# Fitting a nanobody to YlxQ

The binder, a nanobody, covers a surface of strands, two neighbouring loops and flanking helices on the putative ribosomal protein YlxQ from unclassified Candidatus Izimaplasma.

Target sequence: MNKKILNLLGLAYRARKVVLGQEFVLKELARTPNTVVFLASDSGDNIKKKINDKTKIYDFTLITQFTAEEISKAMGKENRRLVLVNDKGFNKKFREYLNS

Starting nanobody: QVQLVESGGGLVQAGGSLRLSCAASGFTSSIIAYHWYRQAPGKEREWVAAIFVDSGRTHYADSVKGRFTISRDNAKNTVYLQMNSLKPEDTAVYYCNVELRIRPYKVRWYWGQGTQVTVSA

Co-folded model of the target and the binder:
């Protein structure tokens, strides 16, 4: 299950369906409903608090079981703690994996 | 209501050891992970370690790898942080943090009040 989720994130990245960077992710949350957001489990207190506050305002799926290293490696990147997937097809599949 | 009770802090000389405990209660949802954070005077709270309930996977900040061990007791919903080879730089308030799955797609983080660890030279 965890491997399938990370592989799907890698595919979403290659398809250019992800938003990277805290400022850009927060802006996208405000304009696009029902996205999927990865927040690294080893993130600091400040980013966790910001995202938790946004769960009170916006409707999105939050995935937290992966470290920054795992998230980054799935995309072939480094130092990525916060990733938004902005594609209805990918996001439906993420939710199916989370429910199985 | 969710409650987190930390214990085990204290004053110790450099090179010494302490074991922190955190008992979690009052939750109706499944625990995803236990985390330890710490906050030194005048600094931001920083992540130290995590253990995931479903897999038992553990992760550590680079500054504590090889010296600290996170573990849990499933029957007691208790997480521990064994801190060995303590350095003055480890002086901080240590916070327990519990990550709960509230709904299939939502999580919440809950914090304890913290326990002071002071490492003297």
């Amino acid at each position: 299950m965890n491997k399938k989720i990370l592989n799907l994130l890698g595919l979403a990245y290659r398809a250019r369906k992800v938003v990277l960077g805290q400022e850009f992710v927060l802006k996208e949350l405000a304009r696009t409903p029902n996205t999927v957001v990865f927040l690294a489990s080893d993130s600091g207190d400040n980013i966790k608090k910001k995202i938790n506050d946004k769960t009170k305002i916006y409707d999105f799926t939050l995935i937290t079981q992966f470290t920054a290293e795992e998230i980054s490696k799935a995309m072939g990147k480094e130092n990525r703690r916060l990733v938004l997937v902005n594609d209805k097809g990918f996001n439906k599949k993420f939710r199916e994996y989370l429910n199985s | 209501q969710v409650q987190l009770v930390e214990s085990g802090g204290g004053l110790v000389q450099a090179g010494g050891s302490l074991r922190l405990s955190c008992a979690a209660s009052g939750f109706t949802s499944s625990i995803i992970a236990y985390h330890w954070y710490r906050q030194a005077p005048g600094k931001e709270r920083e992540w130290v370690a995590a253990i995931f309930v479903d897999s038992g996977r553990t992760h550590y900040a680079d500054s504590v790898k090889g010296r600290f061990t996170i573990s849990r007791d499933n029957a007691k919903n208790t997480v521990y942080l064994q801190m060995n080879s303590l350095k003055p730089e480890d002086t901080a308030v240590y916070y327990c943090n519990v990550e709960l799955r509230i709904r299939p797609y939502k999580v919440r983080w809950y914090w304890g009040q913290g326990t002071q660890v002071t490492v003297s030279a």

Residues are numbered sequentially along each chain, not by an antibody scheme. Every structure and outcome here reflects a computed view of the interface, with nothing measured in a laboratory.

## The target's strands and the loop beside them

The binder's Arg57 hydrogen-bonds to the target's Gln65 backbone and pairs with Glu70, while its Trp109 rests against target Leu39, Lys48, Asn52, Leu62 and Thr64. What does Arg57→Tyr + Trp109→Leu do?

Predicted affinity is much lower. The nanobody can no longer be placed reliably, so its new contacts are unknown. Losing a charge and a broad ring together may remove too much support, but neither replacement can be singled out.

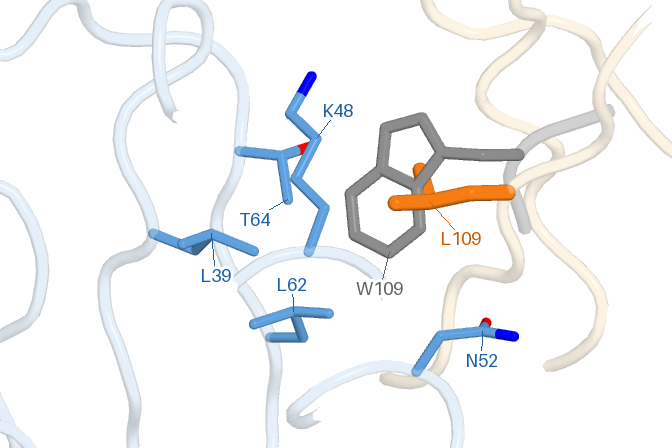
Trp109→Leu, with the old side chain gray, the new one orange, and target Leu39, Lys48, Asn52, Leu62 and Thr64 blue. These views use one predicted model apiece and draw its polar contacts as dashes; the description keeps to bonds found in a majority of the models.

In CDR3, Tyr105 lies against target Thr61, Arg95 and Asn99, hydrogen-bonds to Asn99, and pairs backbone to backbone with Leu62. How does Tyr105→Val fare?

It is predicted to weaken binding. Valine retains only the Thr61 contact, probably because it is too short to span from strand to helix.

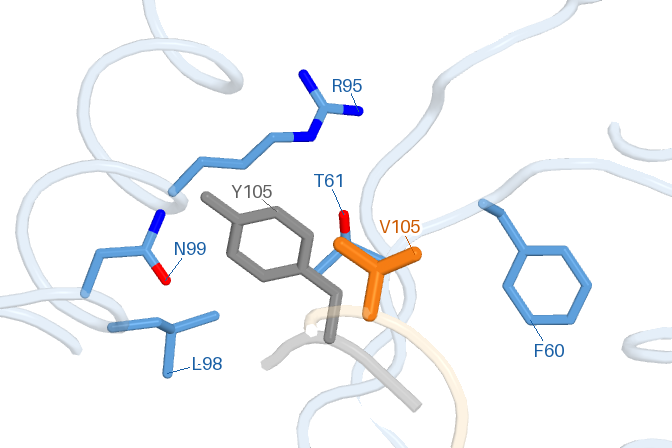
Tyr105→Val near target Thr61, Arg95 and Asn99.

The binder's His59, in CDR2, sits against target Thr67. What follows from His59→Tyr?

This step is predicted to be harmful. Tyrosine still meets Thr67, but binder Arg57 loses its bond to the target's Gln65 backbone, suggesting that the larger ring disturbs its neighbour.

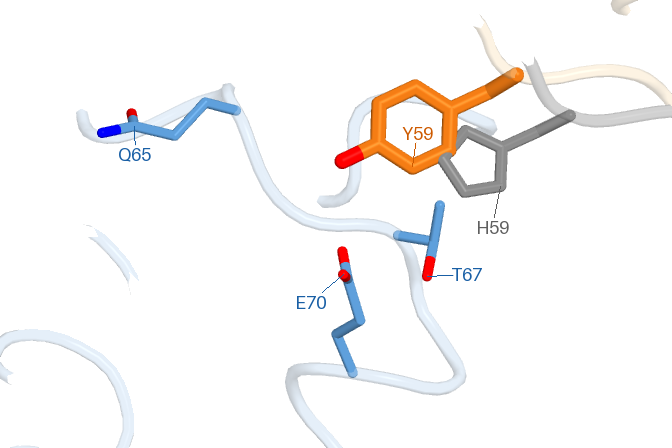
His59→Tyr beside target Gln65, Thr67 and Glu70.

Binder Tyr105 bridges the target's Thr61 strand and Arg95 helix. What happens with Tyr105→Lys?

Predicted affinity drops. Lysine forms a salt bridge with target Asp59 but approaches the positive Arg95. The new ion pair apparently cannot offset that repulsion and the lost ring contacts.

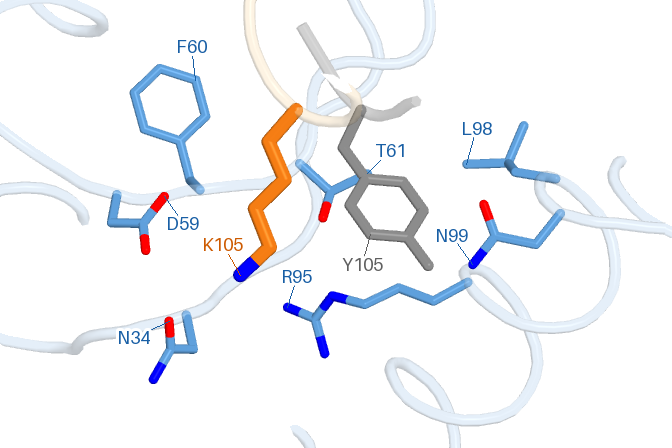
Tyr105→Lys among target Asp59, Thr61 and Arg95.

Phe52 in CDR2 covers target Ser41 and Gln65, and binder Tyr105 hydrogen-bonds to target Asn99. What is the effect of Phe52→Leu + Tyr105→Phe?

The pair is predicted to weaken binding. Leucine only grazes Gln65, and binder Arg57 loses its backbone partner there. Phenylalanine keeps the tyrosine's packing and backbone pairing and adds target Leu98, but lacks the Asn99 hydrogen bond. Either site could be responsible.

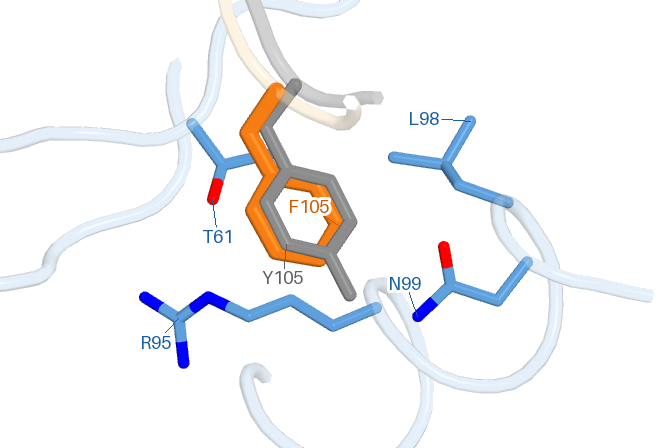
Tyr105→Phe against target Thr61, Arg95, Leu98 and Asn99.

## The target's N-terminus and central patch

Ser55 in CDR2 has no lasting contact with the target. What comes of Ser55→Asp?

Predicted affinity is higher, and this design becomes the current lead. Aspartate just brushes target Asn2. Its charge may suit the lysine-rich N-terminus, though so light a contact explains little.

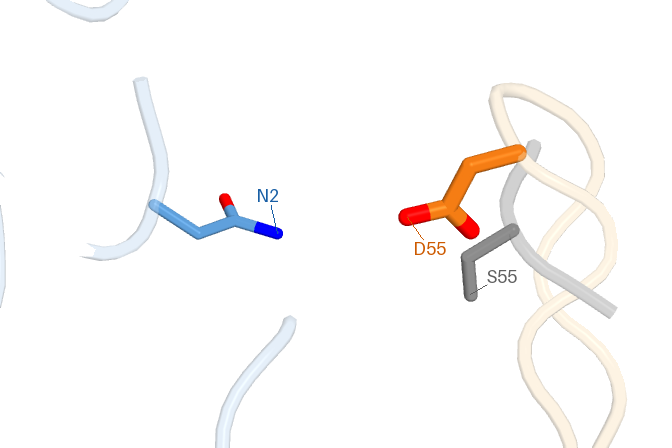
Ser55→Asp near target Asn2.

Binder Trp109 nestles among target Leu39, Lys48, Asn52, Leu62 and Thr64. How does Trp109→Phe compare?

The replacement is predicted to be harmless, but brings no gain and is not kept. Phenylalanine holds all those partners except Thr64 and adds a backbone hydrogen bond to Asn52. Binder His35 and Asn97 gain bonds to target Lys48, while binder Trp111 leaves target Asp45 and binder Arg45 nears the like-charged target Lys49. A smaller aromatic ring seems sufficient.

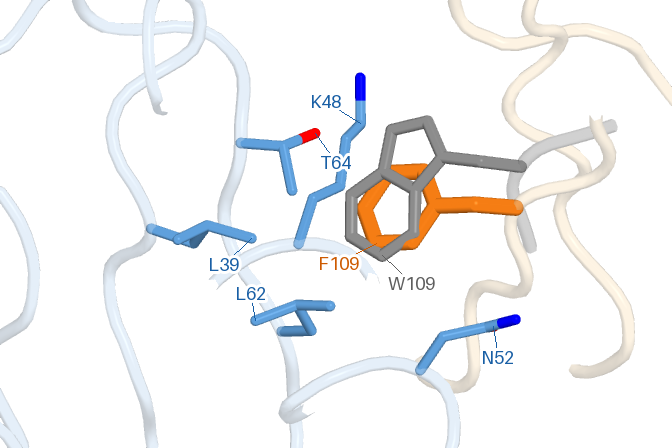
Trp109→Phe amid target Leu39, Lys48, Asn52, Leu62 and Thr64.

Binder Phe52 still covers target Ser41 and Gln65. What does Phe52→Leu do alone?

It is predicted to be harmful. Leucine keeps Gln65 but loses Ser41. Elsewhere, binder Asp55 gains a hydrogen bond to target Asn2, and binder Tyr105 loses a contact with target Leu98 present in the current lead. Leucine's shape may fit this loop surface poorly.

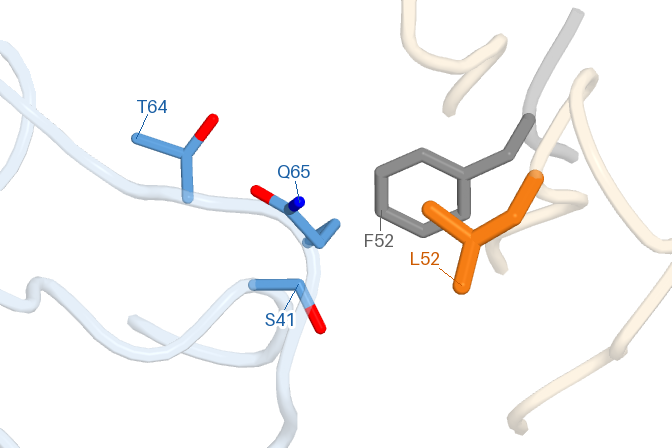
Phe52→Leu beside target Ser41, Thr64 and Gln65.

## CDR3 along the Leu62 strand

The binder's Arg101 has no consistent partner on the target. What happens when Arg101→Asp reverses its charge?

Predicted affinity falls sharply. Aspartate finds no partner either, so the contacts do not explain the result.

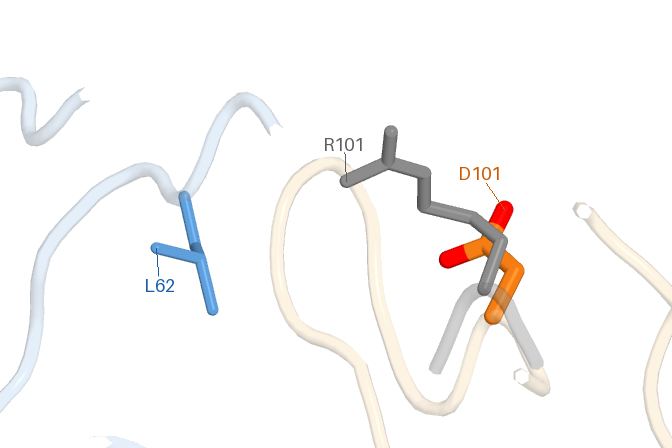
Arg101→Asp near target Leu62.

And what if that same unpartnered arginine becomes hydrophobic, through Arg101→Ile?

This is predicted to weaken binding greatly. Isoleucine makes no stable contact, while binder Tyr105 and Trp109 lose their packing against target Arg95 and Leu62, respectively. Both steps together suggest that arginine helps hold CDR3 in shape.

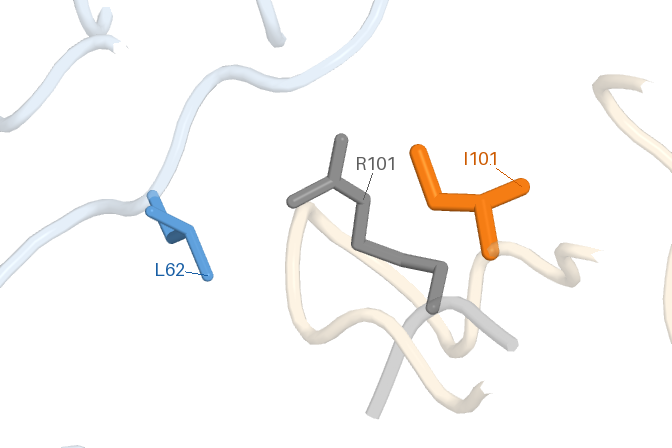
Arg101→Ile near target Leu62.

Binder Val107 leans on target Leu62. How does Val107→Tyr turn out?

The step is predicted to be very harmful. Tyrosine keeps that packing and even hydrogen-bonds to the Leu62 backbone, but framework Tyr37 loses contact with target Asp45. The extra bulk may shift how the nanobody sits.

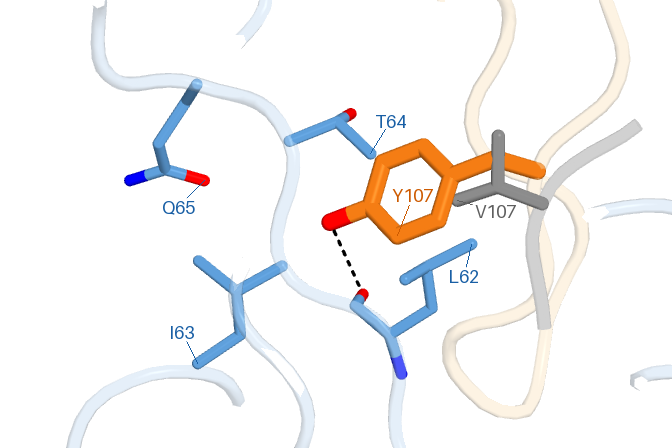
Val107→Tyr along target Leu62, Ile63, Thr64 and Gln65.

Binder Tyr105 contacts target Thr61, Leu62, Arg95, Leu98 and Asn99, whereas binder Arg108 merely skims target Asn52. What does Tyr105→Phe + Arg108→Leu bring?

Predicted affinity is about unchanged, so the current lead stays. Phenylalanine preserves the packing and backbone pairing, and leucine still skims Asn52. In the framework, Trp47 gains a bond to the target's Ser41 backbone and Tyr37 leaves target Gly44. The tyrosine hydroxyl at position 105 looks dispensable, at least in this combination.

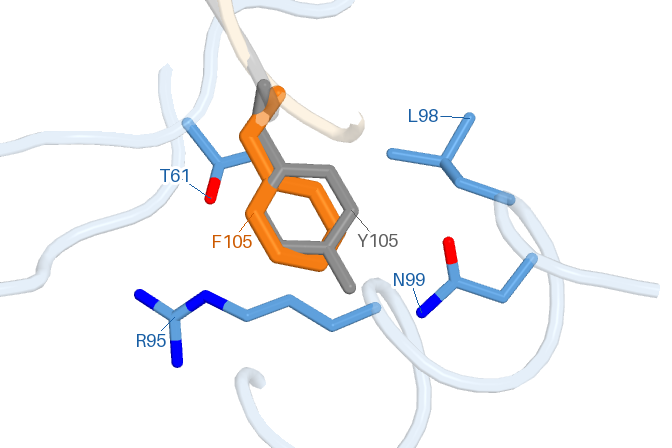
Tyr105→Phe with target Thr61, Arg95, Leu98 and Asn99.

Binder Asp55 lightly touches target Asn2, and the ring of binder Tyr105 reaches from target Thr61 to the Arg95 helix. What results from Asp55→Tyr + Tyr105→Ser?

Binding is predicted to weaken. The new tyrosine has no regular partner, and serine keeps Thr61 and the Leu62 backbone bond but loses the helix. That fits a need for a ring at position 105, although removing the aspartate may also contribute.

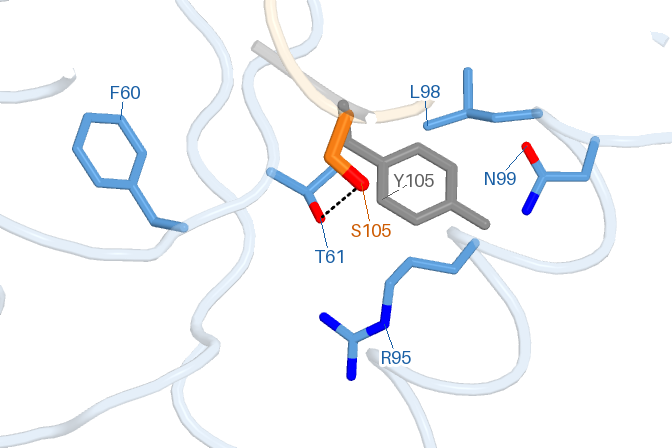
Tyr105→Ser near target Thr61, Arg95, Leu98 and Asn99.

## Around the target's Gln65 and Lys48

In the current lead, binder Arg57 hydrogen-bonds to the target's Gln65 backbone. What does Arg57→Lys change?

Predicted affinity is lower. Lysine trades that bond for a salt bridge with target Glu70. Binder Trp47 gains a bond to the target's Ser41 backbone, while binder Tyr105 loses target Leu98. Charge alone seems insufficient, perhaps because arginine's longer, forked side chain reaches the backbone more easily.

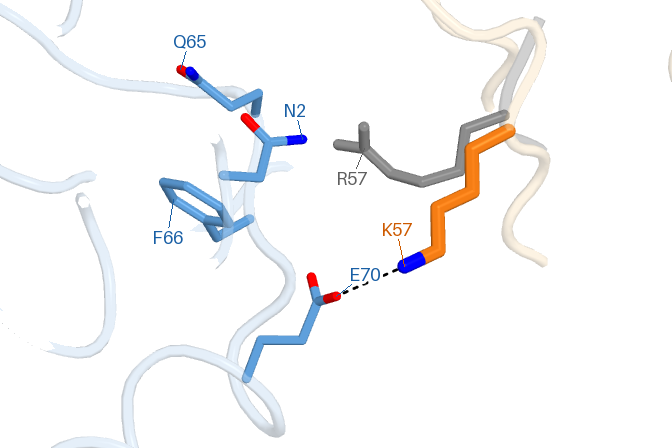
Arg57→Lys beside target Gln65, Phe66 and Glu70.

Glu99 in CDR3 hydrogen-bonds to target Thr64. What is the effect of Glu99→Asp?

It is predicted to strengthen binding and joins Asp55 in the current lead. Aspartate keeps the Thr64 bond and adds a salt bridge with target Lys48, probably because the shorter chain positions the charge better. Binder Asn97 also bonds to Lys48, and binder Ile32 and Asp54 reach target Gln65 and Asn2, respectively. Binder Tyr37 gives up target Asp45, and binder Trp109 gives up Thr64.

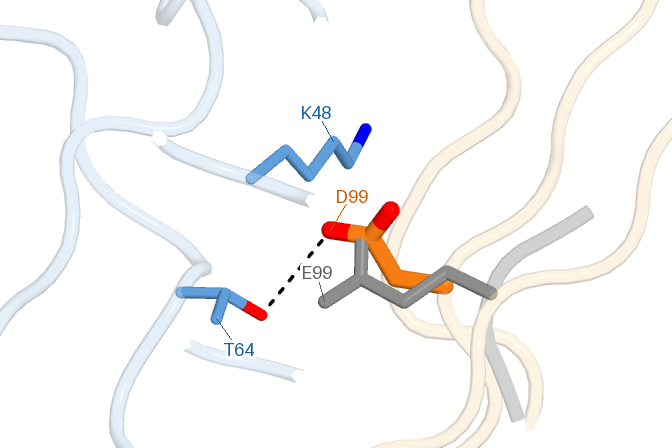
Glu99→Asp with target Lys48 and Thr64.

Binder Phe52 rests on target Ser41 and Gln65, while binder Thr58 makes no sustained contact. How does Phe52→Ile + Thr58→Ile fare?

The pair is predicted to be helpful and is carried forward. Ile52 touches only Gln65, and Ile58 has no stable partner. Binder His35 and Asp55 gain hydrogen bonds to the target's Ser41 backbone and Asn2, respectively, although binder Arg45 nears the positive target Lys49. Leucine also lost Ser41, so that loss alone cannot decide the outcome. Isoleucine's branching may fit better, or Ile58 may adjust CDR2; this step cannot separate them.

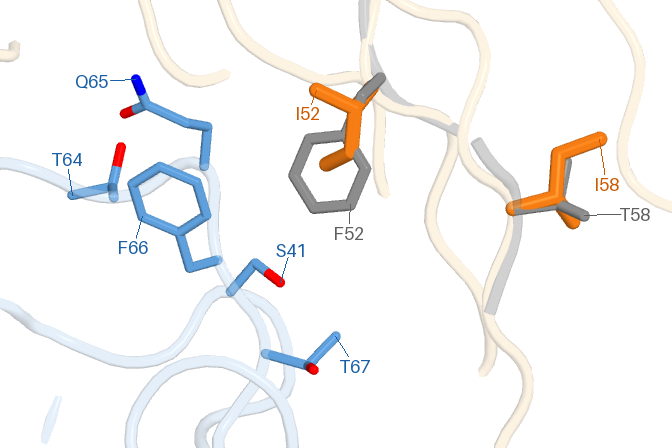
Phe52→Ile + Thr58→Ile near target Ser41, Gln65 and Thr67.

## The whole interface

The best design combines Phe52→Ile + Ser55→Asp + Thr58→Ile + Glu99→Asp. Its predicted affinity is far higher than the starting nanobody's, and its interface is modelled with confidence.

Final sequence: QVQLVESGGGLVQAGGSLRLSCAASGFTSSIIAYHWYRQAPGKEREWVAAIIVDDGRIHYADSVKGRFTISRDNAKNTVYLQMNSLKPEDTAVYYCNVDLRIRPYKVRWYWGQGTQVTVSA

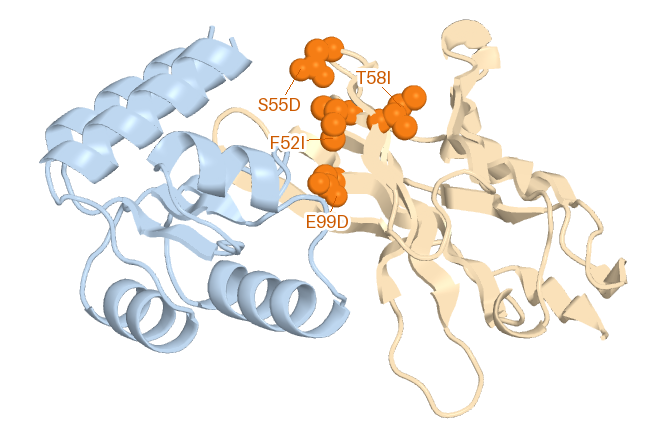
The final complex, with the target pale blue, the binder pale orange and the changed side chains as orange spheres.

In CDR3, the predictions favor aromatic rings at positions 105 and 109, the first spanning target Thr61 and Arg95 and the second covering target Leu39 and Leu62. They also favor a compact Val107, Asp99 facing target Lys48 and Thr64, and Arg101, which bonds to the target's Leu62 backbone in the final model.

In CDR2, they favor Asp55 near target Asn2, Arg57 at target Gln65 and Glu70, His59 on target Thr67, and isoleucines at 52 and 58 taken together. Framework Tyr37, Glu44, Arg45 and Trp47 cover the target from Asp42 to Asn46, but no step tests them.

The predictions argue against short or charged side chains at binder position 105, tyrosine at 59 or 107, leucine at 52, and giving up Arg57 or Arg101.